# A minibinder against ribosomal protein bS6

The target is bS6, a protein of the small ribosomal subunit, from the Microgenomates group.

Target sequence: MIILQLQKMSYNLTLVLKSTLNTEDRKKISQKVKSNFDKAKITQSDWGQKALAYPIKREASGVFINMDIETEERLKSDFEKTLNSDSNILRHLLIRTN

The site spans a β-sheet face, its edge strand around His92 to Arg96, and a neighbouring helix and loops. The 83-residue binder pairs its third strand with that edge and lays its second helix across the sheet.

Starting binder: EEEEEEPEPPTEEFIAIFEEAAKKAGIDPAKITVAGFRKNPNEGIISIYLRLKNGSTLRASSTDPDVSFGDLFEFAFEILKRQ

This is the structural model for those sequences.
Amino acid sequence: MIILQLQKMSYNLTLVLKSTLNTEDRKKISQKVKSNFDKAKITQSDWGQKALAYPIKREASGVFINMDIETEERLKSDFEKTLNSDSNILRHLLIRTN
Amino acid sequence: EEEEEEPEPPTEEFIAIFEEAAKKAGIDPAKITVAGFRKNPNEGIISIYLRLKNGSTLRASSTDPDVSFGDLFEFAFEILKRQ
């Protein structure tokens, strides 16, 4: 008998946050984003503040956070809408790396 | 009400913007398939959709109305170069 098990999904997410955020607010945002994944293994890398090639509103730089995400479930359909609704998240890049 | 969750198919102009950004970034455009875009003028949301030759997919989005497709490609390619 052959039983196919759940496939693991791999994502890489880059967030660009407002550079005016303090460390506590940056942590709150990253934790909120992580809460969208159930039973995921998430490895966060803080890439620091970088100049933006094209300023976003009053922001000439942004804080880059990268997350490697391994999960057994597809992202919820409203996940990116949640990112887009947060004014502190200037941009995001979502890569599905399967 | 219908939801438009699928990207719009790429136009010749969109592909030209992609190719220029890839050239600038030193990325081989043959390794990437341009899947499309989405632009919501009422909300100012702009997105690009790419597929890599290895099967990975990319979605880059911004909520800033001043961001262009070229800006999104530059952003995506800078991140890919770090990978």
């Amino acid at each position: 008998m052959i039983i196919l098990q759940l496939q693991k999904m791999s994502y890489n997410l880059t967030l660009v946050l407002k550079s005016t955020l303090n460390t506590e607010d940056r942590k709150k945002i990253s934790q909120k984003v992580k809460s969208n994944f159930d039973k995921a293994k998430i490895t966060q890398s803080d890439w620091g503040q970088k100049a933006l090639a094209y300023p976003i509103k009053r922001e000439a730089s942004g804080v880059f956070i990268n997350m490697d995400i391994e999960t057994e479930e597809r992202l919820k359909s409203d996940f990116e809408k949640t990112l887009n609704s947060d004014s502190n998240i200037l941009r995001h890049l979502l890569i599905r790396t399967n | 009400e219908e939801e438009e969750e699928e990207p719009e198919p790429p136009t010749e102009e969109f592909i030209a913007i992609f190719e220029e950004a890839a050239k600038k970034a030193g990325i081989d455009p043959a390794k990437i398939t341009v899947a499309g875009f989405r632009k919501n003028p009422n909300e100012g949301i702009i997105s690009i959709y790419l597929r890599l030759k290895n099967g990975s997919t990319l979605r880059a989005s911004s909520t800033d109305p001043d961001v262009s497709f070229g800006d999104l490609f530059e952003f995506a390619f800078e991140i890919l170069k770090r990978q």

All structures and binding effects here are computed and would need experiments to confirm them. Each mutant is made from, and compared with, the parent, meaning the best design so far. Substitutions are always in the binder.

## The sheet face and its edge

The first mutant, p.Ala76Gly, changes a helix residue that grazes target Leu93. It ranks worse. Gly76 keeps that faint contact, so the cost may come from glycine's poor helix propensity and the missing methyl group.

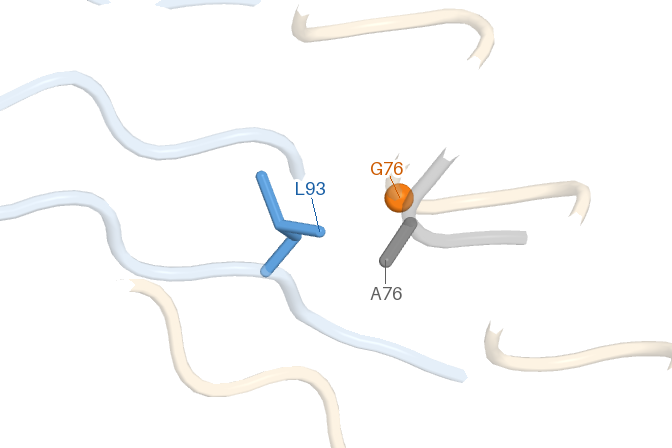
Binder p.Ala76Gly beside target Leu93, with old side chains in gray, new ones in orange and target residues in blue. These views use one predicted model apiece and draw its polar contacts as dashes; only those that persist from model to model count as bonds in the text.

Next, p.Glu74Asp comes with p.Ile79Arg. Glu74 brushes target Ala53, while Ile79 rests on target Thr14, Trp47, Phe64 and Leu93. Predicted binding is far weaker, and no reliable complex emerges. A charge in that largely nonpolar patch is a plausible cause, though the substitutions are not separated.

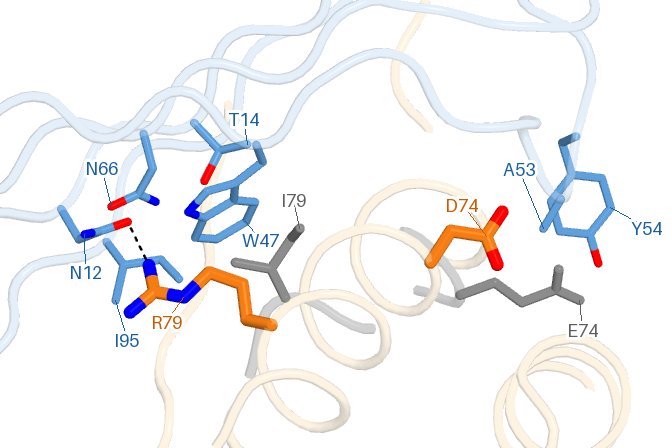
Binder p.Ile79Arg and p.Glu74Asp with target Thr14, Trp47, Ala53 and Tyr54.

On the pairing strand, p.Ala60Arg replaces a small residue in light contact with target His92 and Leu93. This mutant is a much poorer predicted binder, with no dependable placement. There is probably too little room for arginine.

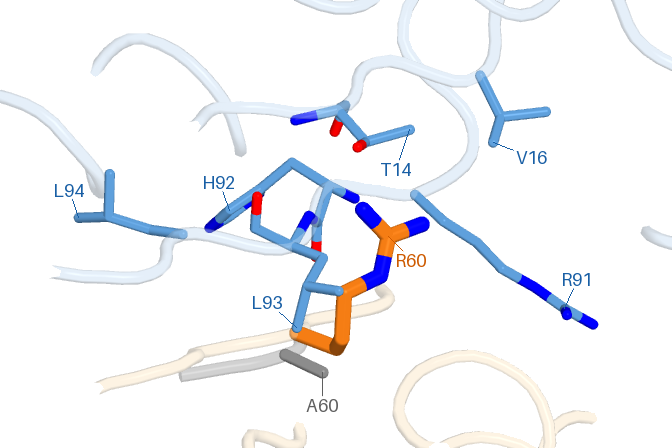
Binder p.Ala60Arg, laid onto the parent's pose, near target His92 and Leu93.

The pair p.Ser61Arg and p.Ala76Leu alters a residue whose backbone hydrogen-bonds to target His92, plus the alanine near target Leu93. It ranks far worse and cannot be placed with confidence. Either larger side chain could crowd the interface.

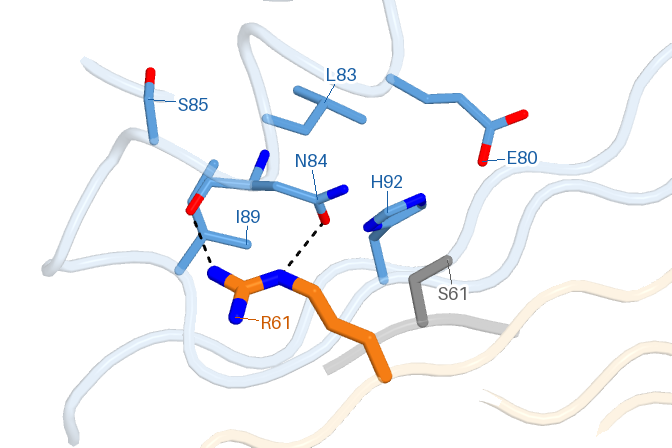
Binder p.Ser61Arg with target Glu80, Leu83, Asn84 and His92.

In the helix, p.Phe75Leu accompanies p.Ala76Ser. Phe75 lies against target Thr14, Val16, Phe64, Arg91, His92 and Leu93, and Ala76 just reaches that leucine. Predicted binding is much weaker, and the pose becomes uncertain. Leucine may not fill the ring's space, but the polar serine could also contribute.

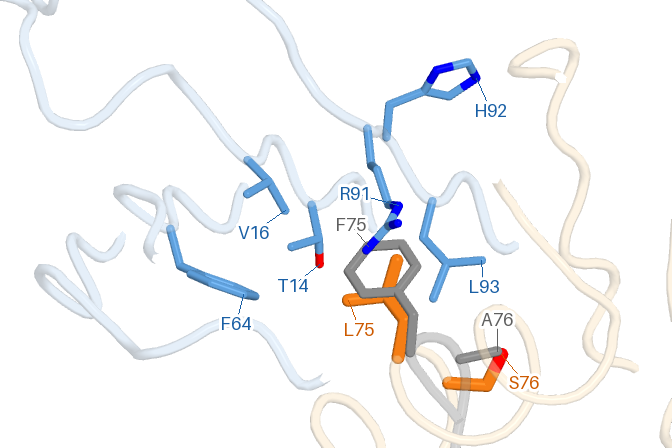
Binder p.Phe75Leu and p.Ala76Ser with target Val16, Phe64 and Leu93.

At the strand's end, p.Ser62Ile changes a residue that skims target Leu90 and Arg91. The mutant ranks worse. Ile62 packs against target Arg91 and binder Glu43 meets target Lys81, but binder Ser61 loses its backbone bond to target His92. The added bulk seems to disturb strand pairing.

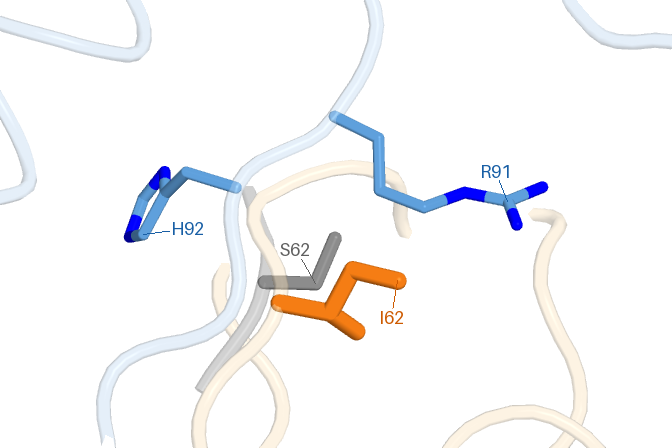
Binder p.Ser62Ile near target Arg91 and His92, with the old binder laid onto the new pose.

Another mutant joins p.Ala76Gln, next to target Leu93, with p.Ile79Leu, on the patch around target Trp47. It is a far poorer predicted binder and has no trustworthy pose. Glutamine may be too large or polar here, although this pair alone cannot assign the loss.

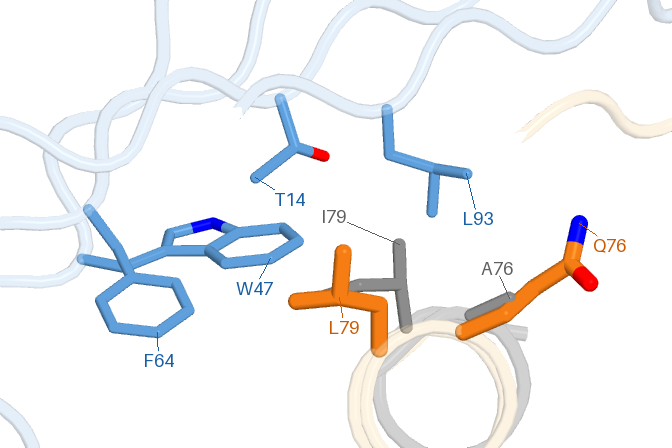
Binder p.Ile79Leu and p.Ala76Gln with target Thr14, Trp47, Phe64 and Leu93.

## Along the second helix

The substitution p.Asp71Glu lengthens an acidic side chain that leans on target Tyr54. Predicted binding is stronger, and this mutant becomes the parent. Glu71 keeps the tyrosine contact, and binder Thr63 gains a hydrogen bond to the target Leu90 backbone. Glutamate's longer reach and better helix propensity may help seat the binder.

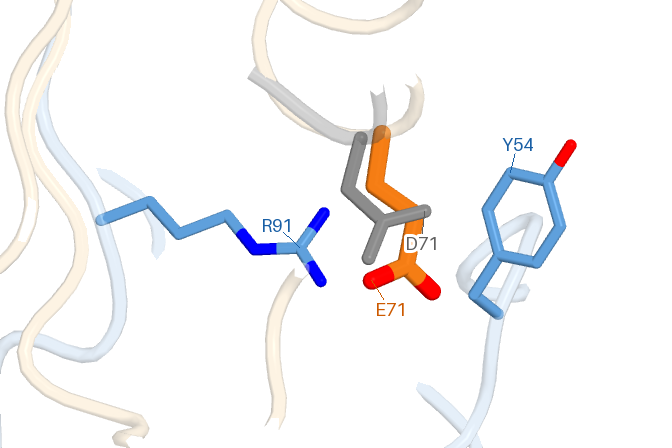
Binder p.Asp71Glu with target Tyr54 and Arg91.

Now p.Ile79Leu appears alone, at the residue covering target Thr14, Trp47, Phe64 and Leu93. It ranks worse. Leu79 touches the same residues, while binder Glu74 loses a hydrogen bond to target Tyr54. The patch may prefer isoleucine's shape, with leucine shifting the helix.

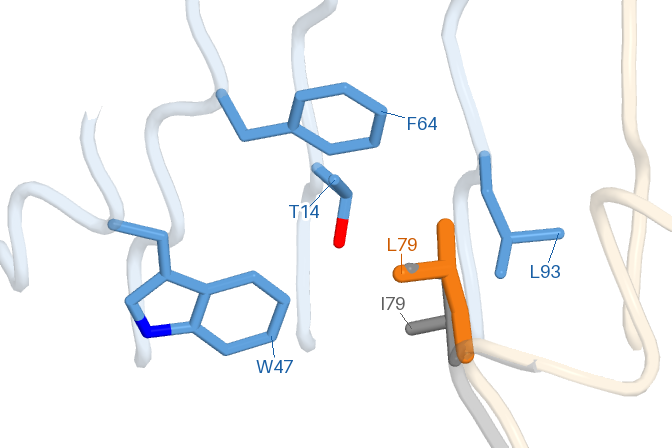
Binder p.Ile79Leu against target Thr14, Trp47, Phe64 and Leu93.

With p.Ile79Ser, a small polar residue faces that same patch in place of isoleucine. Predicted binding is far weaker. Ser79 only grazes target Trp47 and Leu93, and binder Thr63 trades its side-chain bond to target Leu90 for a backbone bond to target Lys57. The lost nonpolar packing is the likely cause.

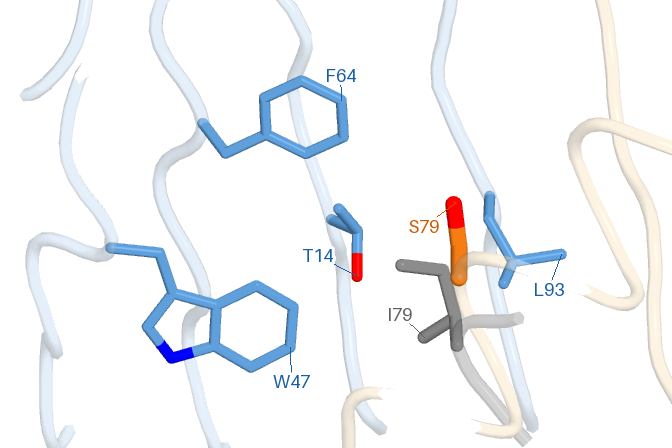
Binder p.Ile79Ser facing target Thr14, Trp47, Phe64 and Leu93.

## The connecting loop and nearby helix

In the loop after the pairing strand, p.Thr63Met replaces a residue that touches target Asn84 and hydrogen-bonds to the backbone of target Ile89 and Leu90. The mutant ranks about the same, so the parent stays. Met63 keeps the main-chain bond to target Leu90, adds one to target Lys57 and rests on target Ser87, while binder Ser62 bonds to target Arg91. These gains may offset the lost hydroxyl bonds.

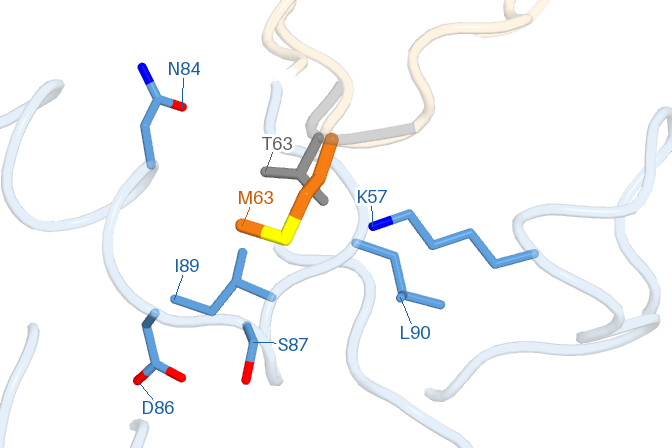
Binder p.Thr63Met with target Lys57, Ser87, Ile89 and Leu90.

The next mutant combines p.Glu74Leu and p.Phe75Leu. In this parent, Glu74 packs against and hydrogen-bonds to target Tyr54, and Phe75 contacts target Val16, Arg91, His92 and Leu93. It ranks far worse, without a credible pose. Both mutants lacking Phe75 fare badly, which suggests the ring matters, though neither isolates it.

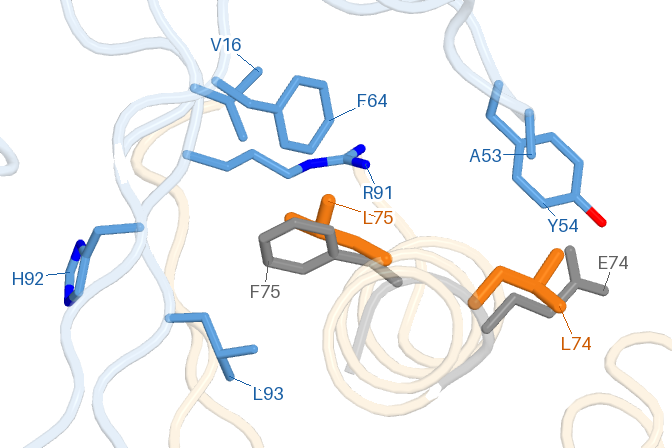
Binder p.Phe75Leu and p.Glu74Leu with target Val16, Tyr54 and Leu93.

Back in the loop, p.Thr63Lys changes the threonine lying by target Asn84, Ile89 and Leu90. This is a better predicted binder and becomes the parent. Lys63 keeps the Asn84 contact and the main-chain bond to Leu90, and it hydrogen-bonds to the backbone of target Asn84, Asp86 and Ile89. Its amino group likely suits the carbonyl oxygens at the end of the target helix, to which methionine's side chain cannot donate such bonds.

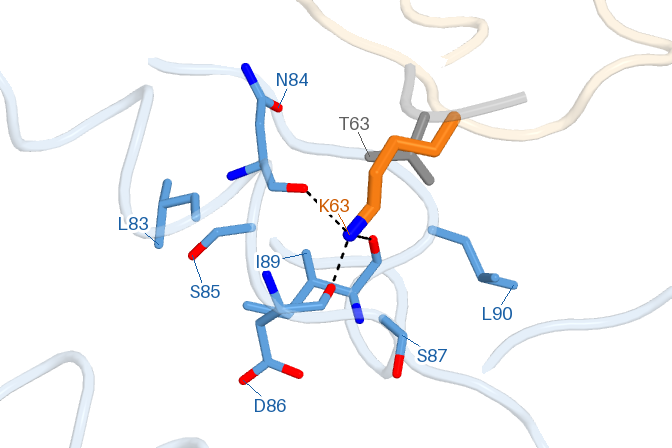
Binder p.Thr63Lys with target Asn84, Asp86, Ile89 and Leu90.

## The interface rim and its surroundings

One mutant carries p.Ser56Thr and p.Asp66Gly. Ser56 lightly touches target Arg96, Thr97 and Asn98, and Asp66 has no lasting target contact. Predicted binding is stronger, and both substitutions are carried forward. Thr56 packs against target Thr97, while Gly66 stays clear of the target. Binder Lys63 gains a bond to the target Leu83 backbone and packing on Leu90, and binder Asp64 forms a salt bridge with target Arg91. Packing is lost at target Phe64, Asn84 and Ile95. Threonine may favor the strand and glycine may relax the loop, but neither can be credited alone.

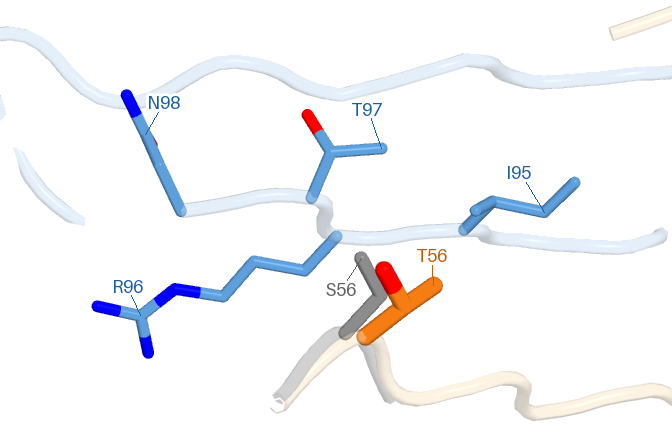
Binder p.Ser56Thr near target Ile95, Arg96, Thr97 and Asn98.

The substitutions p.Glu12Pro, in the first helix, and p.Ser47Arg, in the second strand, affect residues with no persistent target contact. The mutant ranks much worse. Pro12 remains away from the target and Arg47 brushes target Asn84. Packing returns at target Asn84 and Ile95, but the Arg91 salt bridge disappears, as do binder Ala60's contact with target Leu93 and Lys63's packing on Leu90. Either substitution might strain the fold or shift the pose.

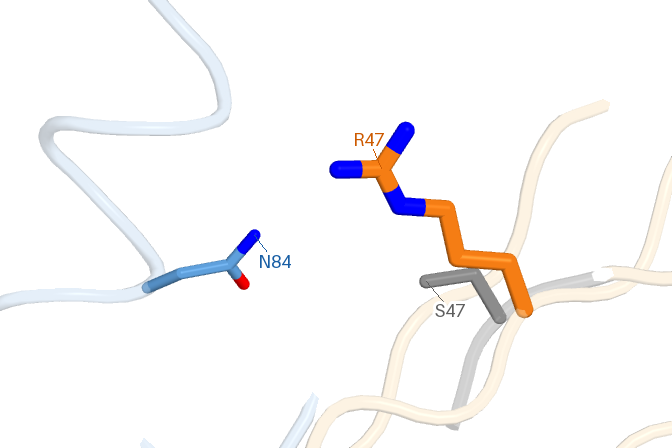
Binder p.Ser47Arg beside target Asn84.

In the second helix, p.Gly70Val adds a side chain at a position without regular target contact. The result is a far poorer predicted binder. Val70 meets target Tyr54 and binder Leu58 regains target Ile95, but binder Lys63 loses its packing on target Leu90, and Ile79 on target Thr14. The branched valine may push the helix out of place.

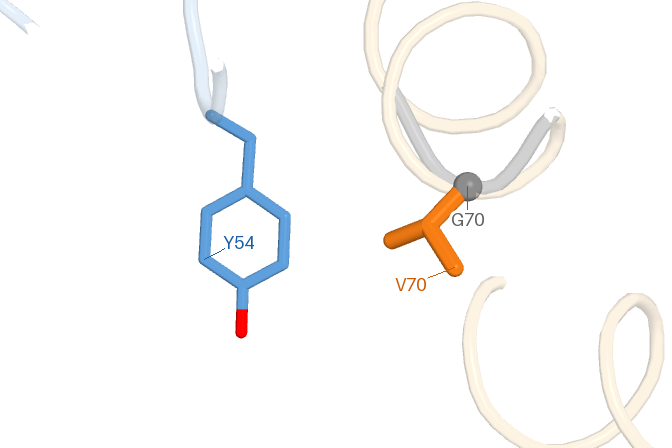
Binder p.Gly70Val beside target Tyr54.

Another pair is p.Thr57Val and p.Glu74Asp. Thr57 makes a backbone bond to target Arg96, and Glu74 has no steady contact in this parent. Predicted binding is essentially unchanged, so the parent stays. Val57 keeps the bond and also packs against Arg96, while Asp74 stays free. Binder Lys63 regains packing on target Asn84, but Thr56 leaves target Thr97 and Phe75 leaves target Thr14. This tolerance of Asp74 points to Arg79 as the problem in the earlier pair, although the parents differ.

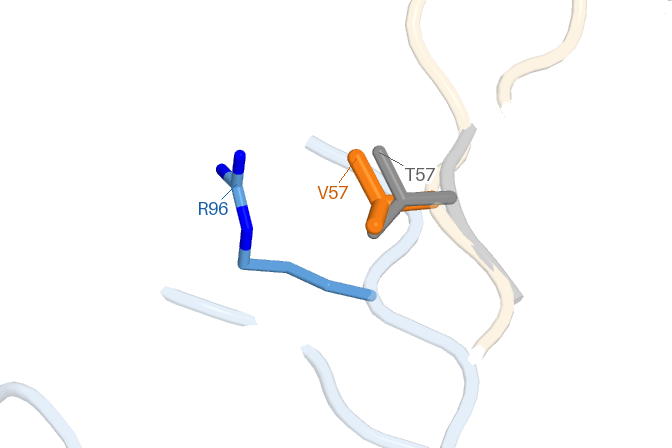
Binder p.Thr57Val against target Arg96.

## What the target wants from a binder

The best design carries p.Ser56Thr, p.Thr63Lys, p.Asp66Gly and p.Asp71Glu. It ranks far better than the start, with a confidently predicted interface.

Final binder: EEEEEEPEPPTEEFIAIFEEAAKKAGIDPAKITVAGFRKNPNEGIISIYLRLKNGTTLRASSKDPGVSFGELFEFAFEILKRQ

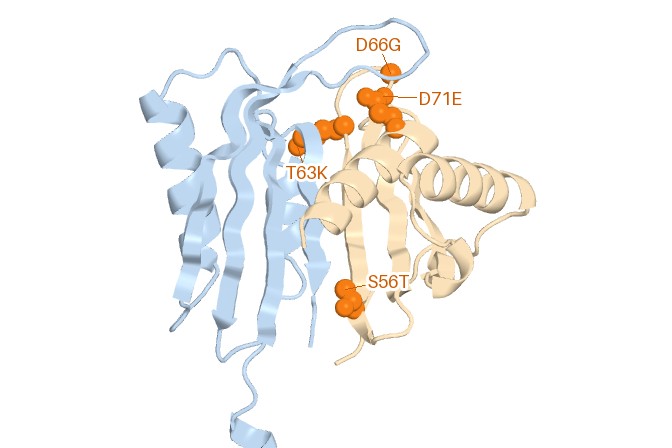
The final complex, with the target in pale blue, the binder in pale orange and side chains that differ from the start as orange spheres.

The predictions favor intact backbone pairing of binder residues 57, 59 and 61 with target Arg96, Leu94 and His92, with binder Arg59 bridging to target Glu80. On the sheet face, they favor isoleucine at binder position 79, against target Trp47 and Leu93, and probably an aromatic ring at 75 and alanine at 76.

Around this core, they favor binder Lys63 reaching the target's backbone carbonyls, an acidic residue at 64 near target Arg91, and Glu71 against target Tyr54. Binder Thr56 and Gly66 are supported only as a pair.

The changes to avoid, by these predictions, are added bulk at binder positions 60, 62 and 70, glycine at 76, and polar or charged residues at 79. An extra contact is unlikely to pay if it disturbs the strand pairing or the seating of the helix.